# Editing a nanobody against peptide deformylase

Peptide deformylase is the enzyme that removes the formyl group from the first methionine of newly made bacterial proteins. The target here came from Actinomycetota.

Target sequence: MAVREIRLFGDPILKTVSQPITEITDSIRSLVVDLEQTTAITGRAGVAANQIGVNLRAFGYHVEGVVGHFINPEIIEQSGELIELDEGCLSLPEIWSKTPRYAKIVIRGQKVTGEMFQQEAEGLLAQVFQHEVDHLDGLVYLDRLEASARKVCMAALRDTTWFMRN

The binder was a nanobody of 121 residues, numbered sequentially along the chain rather than by an antibody scheme.

Starting sequence: QVQLVESGGGLVQPGGSLRLSCAASGISIRGKTAGWYRQAPGKQRELVARSSVVEPTKYADSVKGRFTISRDNDKSTVYLQMNSLKPEDTAVYYCNIYGPLPGGLITVDSWGQGTQVTVSS

Modelled complex:
Amino acid sequence: MAVREIRLFGDPILKTVSQPITEITDSIRSLVVDLEQTTAITGRAGVAANQIGVNLRAFGYHVEGVVGHFINPEIIEQSGELIELDEGCLSLPEIWSKTPRYAKIVIRGQKVTGEMFQQEAEGLLAQVFQHEVDHLDGLVYLDRLEASARKVCMAALRDTTWFMRN
Amino acid sequence: QVQLVESGGGLVQPGGSLRLSCAASGISIRGKTAGWYRQAPGKQRELVARSSVVEPTKYADSVKGRFTISRDNDKSTVYLQMNSLKPEDTAVYYCNIYGPLPGGLITVDSWGQGTQVTVSS
Repeated sequence: MAVREIRLFGDPILKTVSQPITEITDSIRSLVVDLEQTTAITGRAGVAANQIGVNLRAFGYHVEGVVGHFINPEIIEQSGELIELDEGCLSLPEIWSKTPRYAKIVIRGQKVTGEMFQQEAEGLLAQVFQHEVDHLDGLVYLDRLEASARKVCMAALRDTTWFMRN
Repeated sequence: QVQLVESGGGLVQPGGSLRLSCAASGISIRGKTAGWYRQAPGKQRELVARSSVVEPTKYADSVKGRFTISRDNDKSTVYLQMNSLKPEDTAVYYCNIYGPLPGGLITVDSWGQGTQVTVSS
């Protein structure tokens, strides 16, 4: 059980659709602890399993002092307008962009206890849930940007030392 | 805890130069928007210069060609080189750092306490 290293953009796991969790085993319980501990670091709001090298559909979140997780999350409703939010990513150090996100969503998934859970979210929490579910679908926030904004981000990416080292 | 400390202000004659520094602690400025703002007595705070990853560097029209914003990411320091100073440049100058923390989803919007610049004969 540990704070885990974050996989960086360019790693194929971040482009891979994560596999459903079909049974909550001791291995899955361990994964959830790692996700919550990795997310609980000050300044972090969410970590998806593929960001720590695990190709399974789970994420941890940390919003307004609350640390939690979802197993097999699904966004089942999206409402309100798309709004432009400041968004970066642990897997994309030093770059960020205004990113379109729905203002309100409803998420459904499972807790590590086996309990099915459904929750409405708005604000930062809605942004975090959309961001983390995208990761599990092999997407990063760059994939949500219009072409001009993505081009700016890709240019900035090439100027970072971490990306040029692969 | 994030702290921004401006320095380099002072009294200077018209036509002179000053270099302001803004030292950031508790935060990296790498990848963030950095700006200098100023406020003269009785006036609203106004943008002087802004350096950003997400848009081109911007200067107020009144300072273009005279002022240059720069930064040293390794020292977490933002600079404003002010040349050909005029009495109208007299103000308190404030540093601002804006953008997401390394986690990507929580943003910072931090201000320094300011440094006085006085341009008088």

The site on the target included a pocket bordered by Gly43 to Ala45, Glu87 to Leu90 and a helix bearing Leu124, Gln127, Val128, His131 and Glu132. Nearby lay Asp86, a loop carrying Glu94, Ile95 and Trp96, and a helical stretch with Ala156 and Asp159. The nanobody's CDR3 loop reached into the pocket, while CDR1 and CDR2 lay against the Trp96 side of the site.

All structures and effects on binding described here were computed, and none was measured. Each round edited the best design so far, called the reference, and was compared with it.

## Round 1: G31Q and L101I

In the starting binder, Gly31 of CDR1 made a backbone hydrogen bond to the target's Trp96, and Leu101 of CDR3 grazed the target's Gly43. Replacing them with glutamine and isoleucine was predicted to weaken binding greatly, so the starting design remained the reference.

The variant could not be placed reliably on the target. Glutamine may have crowded a close backbone approach, or isoleucine may have distorted CDR3, but the two effects could not be separated.

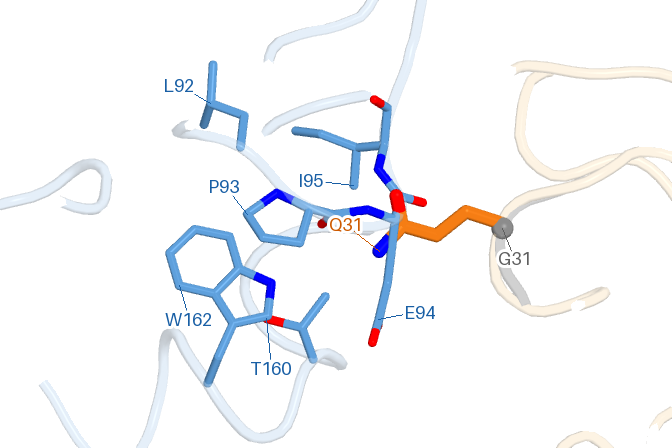
G31Q laid onto the earlier design's pose near target residues Glu94, Ile95 and Trp162, with the old side chain gray, the new one orange and the target's residues blue. These views use one predicted model apiece and draw its polar contacts as dashes; the text goes by what most predictions agree on, which may be fewer bonds.

## Round 2: T33R

Thr33, in the binder's CDR1, lay at the edge of the target's Trp96. With arginine there, predicted affinity increased, and the variant became the reference.

Arg33 packed against Trp96. Its long side chain probably covered more of the indole ring than threonine could reach, and a positive charge can also interact favorably with an aromatic face.

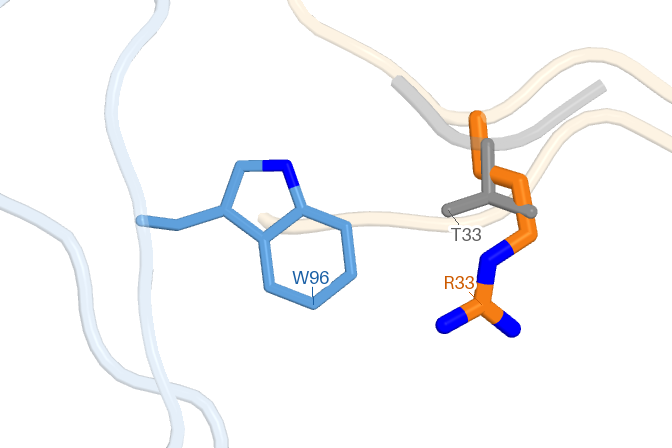
T33R beside the target's Trp96.

## Round 3: Y98F and I106R

The binder's Tyr98 hydrogen-bonded to the target's Asp86 and packed against both Asp86 and Trp96. Ile106, also in CDR3, rested on the target's Gly43 and Ala45. Together, the two edits were predicted to impair binding severely and were discarded.

Phe98 kept the packing but had no hydroxyl for the hydrogen bond. Arg106 left Gly43 and Ala45 for the target's Leu124. Either loss could have contributed.

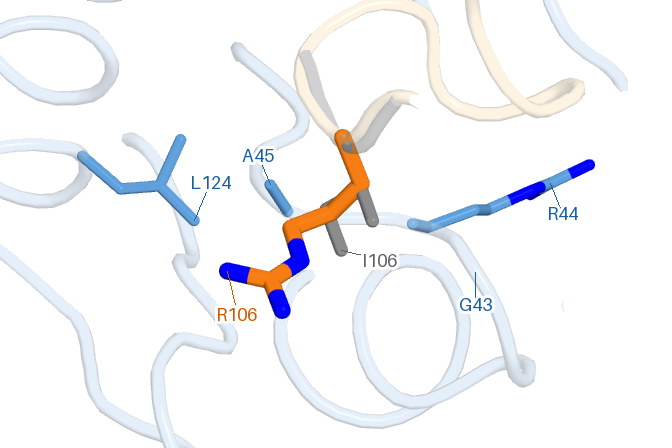
I106R with target residues Gly43, Arg44, Ala45 and Leu124.

## Round 4: V53I

Val53 in the binder's CDR2 packed against the target's Ala156. Lengthening it to isoleucine was predicted to strengthen binding, and the edit joined T33R in the reference.

Ile53 retained Ala156 and also reached the target's Ile95 and Asp159. The added carbon apparently filled space between the target's loop and helix.

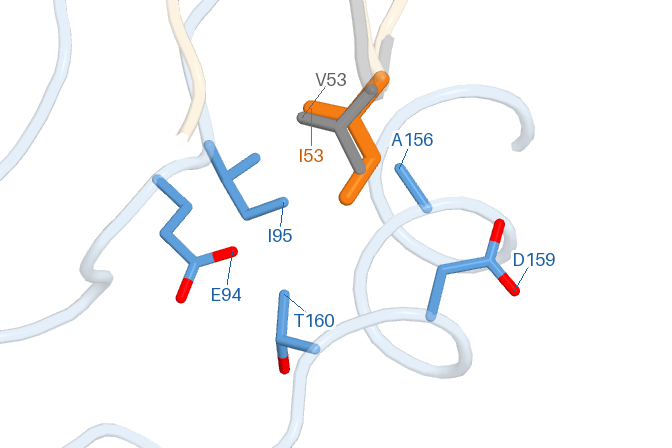
V53I among target residues Glu94, Ile95, Ala156, Asp159 and Thr160.

## Round 5: G104R

The binder's Gly104 formed a backbone-to-backbone hydrogen bond with the target's Gly88. Arginine at this position caused a steep decrease in predicted affinity and was not kept.

No dependable bound arrangement emerged. Glycine lets two backbones approach closely and tolerates unusual bends, so a large side chain plausibly disrupted the loop's fit.

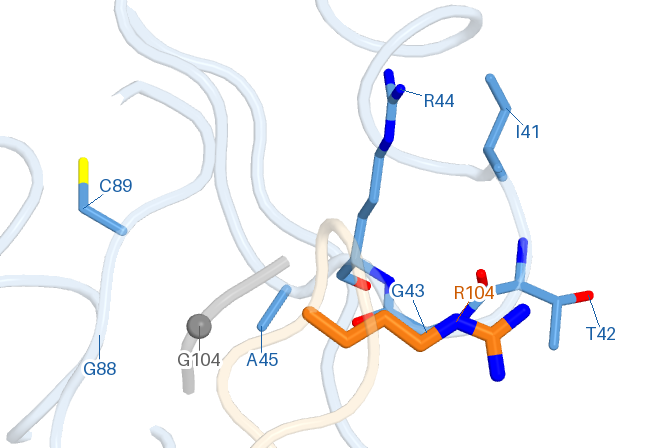
G104R laid onto the earlier design's pose near target residues Gly43, Ala45, Gly88 and Cys89.

## Round 6: L101K

In the reference, the binder's Leu101 packed against the target's Gly43. A lysine was predicted to weaken binding, and leucine stayed.

Lys101 made only glancing contact with Gly43. A flexible, charged side chain probably covered this patch of backbone less well than leucine did.

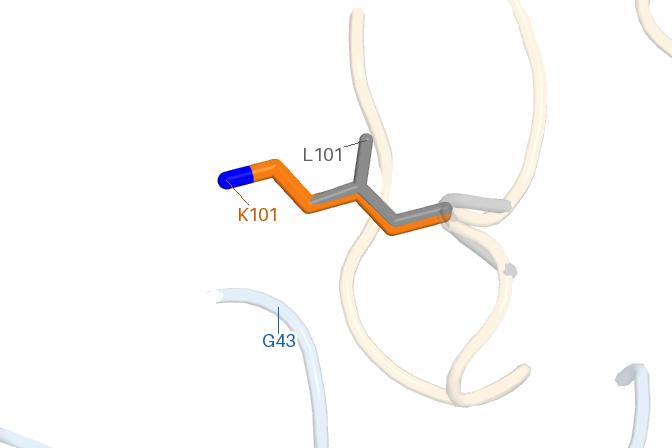
L101K beside the target's Gly43.

## Round 7: G99D

Gly99 of the binder's CDR3 only brushed the target's Trp96. Predicted affinity decreased sharply when it became aspartate, leaving the reference unchanged.

The variant had no convincing placement on the target. So faint an original contact did not explain the result, although glycine may have been needed to shape the loop.

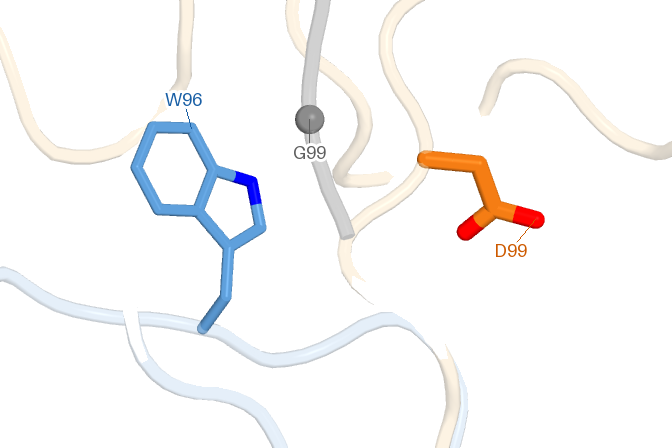
G99D near the target's Trp96.

## Round 8: I53T and Y98N

The binder's Ile53 packed against target residues Ile95, Ala156 and Asp159, while Tyr98 bridged the target's Asp86 and Trp96. Exchanging them for threonine and asparagine was predicted to impair binding, and neither edit was retained.

Thr53 scarcely reached Ala156, Asn98 held no consistent contact, and the binder's Val54 lost Ile95. The binder's Glu55 now packed against Trp96, and Arg33 formed a salt bridge with Asp86, though it also came near the like-charged Lys98 of the target. These new contacts apparently did not repay the lost packing.

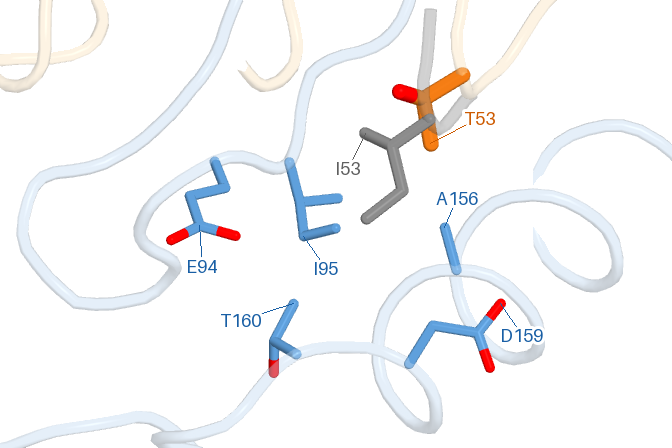
I53T with target residues Ile95, Ala156 and Asp159.

## Round 9: P100V and G104N

The binder's Pro100 lay against the target's Trp96, and Gly104 paired with the backbone of the target's Gly88. This pair of edits was predicted to weaken binding substantially and was set aside.

Val100 touched both Asp86 and Trp96. Asn104 lost the bond to Gly88, instead packing against the target's Gly43 and hydrogen-bonding to its backbone. The binder's Leu105 gained Leu124 and Thr107 gained Asp86, while Ile106 lost Ala45. The pattern suggested a shifted CDR3, which either edit might have caused.

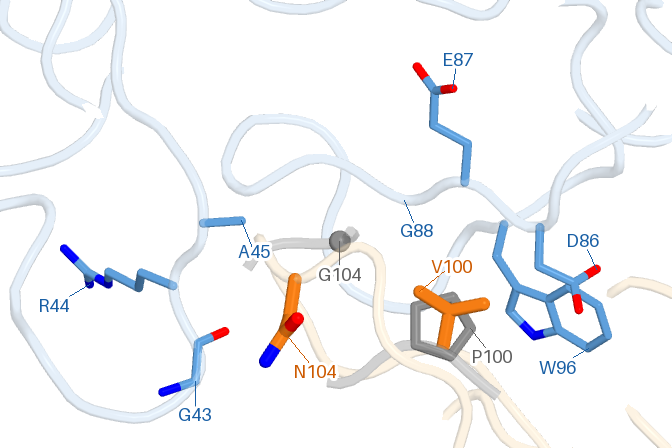
P100V and G104N with target residues Gly43, Ala45, Asp86, Gly88 and Trp96.

## Round 10: G104F and L105I

Next to Gly104 and its bond to the target's Gly88, the binder's Leu105 filled a pocket lined by Ala45, Glu87, Gln127, Val128 and His131. Phenylalanine and isoleucine at these positions brought a large decrease in predicted affinity, and the reference stood.

Phe104 packed against Ala45, Gly88 and His131 without the backbone bond, and Ile105 touched only Leu124 and Gln127. The ring seemed to have taken over part of the pocket. All three replacements of Gly104 had now fared poorly, though only arginine was tested alone.

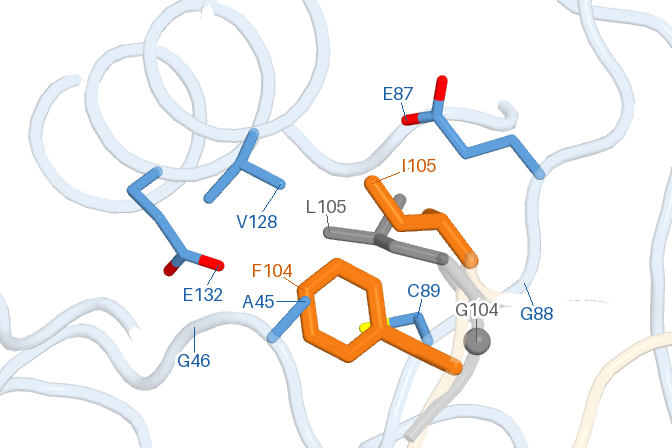
G104F and L105I with target residues Ala45, Glu87, Gly88, Val128 and Glu132.

## Round 11: L105Y

Here the binder's Leu105, seated between the target's Ala45, Glu87 and the His131 helix, was changed on its own. Tyrosine was predicted to impair binding strongly and was rejected.

Tyr105 kept all of leucine's partners, added Leu124 and hydrogen-bonded to the target's His131 and Glu132, while the binder's Ile106 lost Ala45. The contacts alone did not explain so large a decline. Possibly the ring was too bulky, or burying its hydroxyl cost more than the new bonds returned.

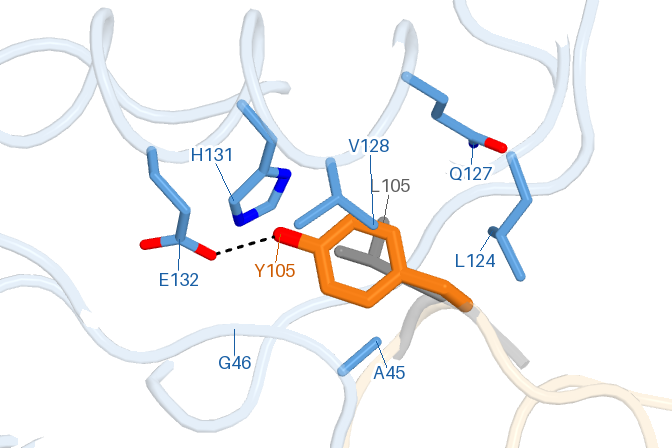
L105Y with target residues Ala45, Leu124, Gln127, Val128, His131 and Glu132.

## Round 12: I53L and T107I

The binder's Ile53 contacted the target's Ile95, Ala156 and Asp159, and Thr107 in CDR3 lightly touched the target's Asp86. Leucine and isoleucine, respectively, were predicted to improve binding, and both entered the reference.

Leu53 packed against Glu94 and Ala156, giving up Ile95 and Asp159. Ile107 settled against Asp86, presumably because its larger side chain reached farther. Since neither edit was tested alone, the predicted gain belonged to the pair.

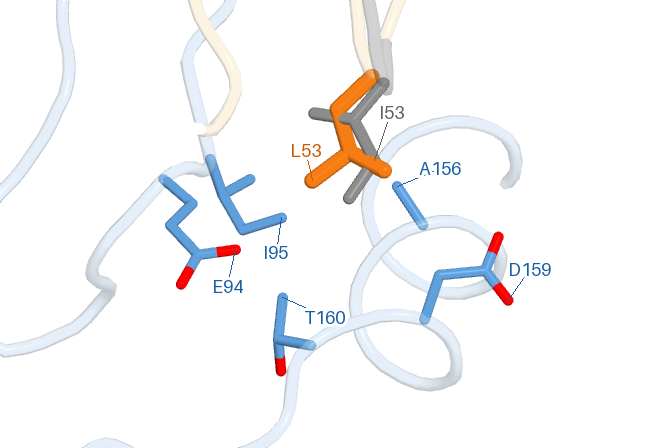
I53L among target residues Glu94, Ile95, Ala156, Asp159 and Thr160.

## Round 13: R33M and G103S

The binder's Arg33 packed against the target's Trp96, while Gly103 skimmed target residues Gly43, Arg44, Cys89 and Leu90. With methionine and serine in their places, predicted affinity decreased markedly, so both edits were dropped.

Met33 still lay on Trp96. Ser103 packed against Arg44 and hydrogen-bonded to the backbones of Gly43 and Leu90. In CDR2, however, Leu53 lost Glu94 and Ala156, and Val54 lost Ile95. Losing the charge or altering the CDR3 turn may have tilted the binder.

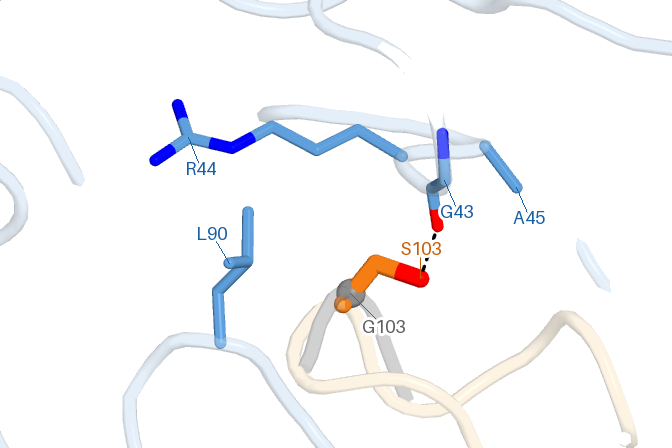
G103S with target residues Gly43, Arg44, Ala45 and Leu90.

## Round 14: S52V and L101S

Ser52 in the binder's CDR2 had marginal contact with the target's Trp96, and Leu101 rested on the target's Gly43. The two edits were predicted to weaken binding and were not carried forward.

Val52 packed against Trp96, but the binder's Val54 lost that residue and Leu53 lost Glu94. Ser101 stayed on Gly43 and hydrogen-bonded to its backbone. Valine may simply have displaced its neighbors, although the loss of leucine could also have mattered.

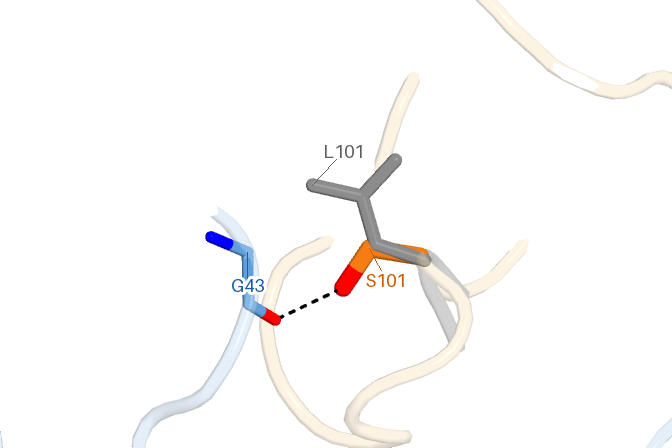
L101S beside the target's Gly43.

## Round 15: P102A

The binder's Pro102 lay just within reach of the target's Cys89 and Leu90. Alanine left predicted affinity essentially unchanged, and the reference kept proline.

Ala102 packed against the target's Gly43, and the binder's Gly103 gained a backbone hydrogen bond with Cys89. These contacts may have offset the loss of proline's rigidity.

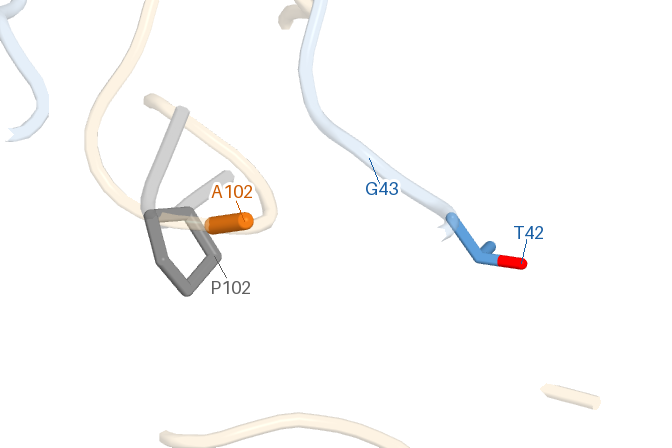
P102A near target residues Thr42 and Gly43.

## The resulting design

The best design was the reference established in round 12, which differed from the start by T33R, V53L and T107I. It was predicted to bind much more strongly than the starting nanobody, and its interface was modelled with confidence.

Final sequence: QVQLVESGGGLVQPGGSLRLSCAASGISIRGKRAGWYRQAPGKQRELVARSSLVEPTKYADSVKGRFTISRDNDKSTVYLQMNSLKPEDTAVYYCNIYGPLPGGLIIVDSWGQGTQVTVSS

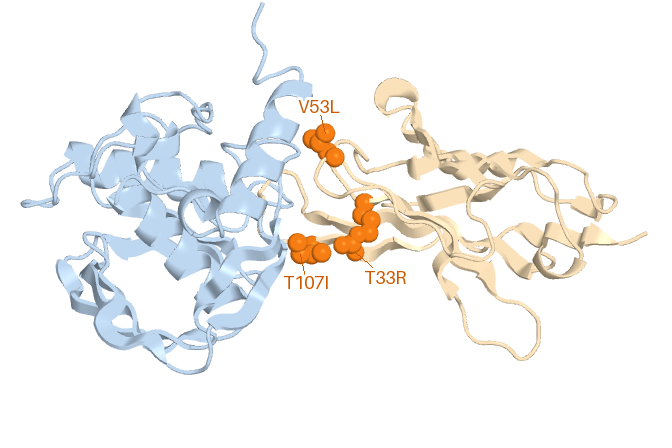
The whole final complex, with the target pale blue, the binder pale orange and the side chains that differ from the start shown as orange spheres.

## What this target wants from a binder

In the pocket, the predictions favored leucine at binder position 105, with Gly104 bonded to the backbone of the target's Gly88. Leu101 and Ile106 supplied nonpolar cover for the target's Gly43, with Ile106 also on Ala45.

Around the target's Trp96, the favored design combined a long arginine side chain at position 33 with Val54, Pro100 and a backbone bond from Gly31, while Arg30 rested on the target's Glu94. Tyr98 offered a ring for Trp96 and a hydroxyl for Asp86. The predictions also favored an aliphatic residue larger than valine at position 53, facing the target's Ala156, and isoleucine at position 107, though the latter was tested only alongside Leu53.

The predictions argued against aspartate at position 99, side chains at 104, lysine at 101 and tyrosine at 105. Replacing Gly31, Tyr98, Gly103 or Ile106 also looked risky, on the weaker evidence of paired edits. Several variants gained hydrogen bonds yet lost predicted affinity, so the safer course appeared to be preserving the fit of CDR3 while extending the packing around it.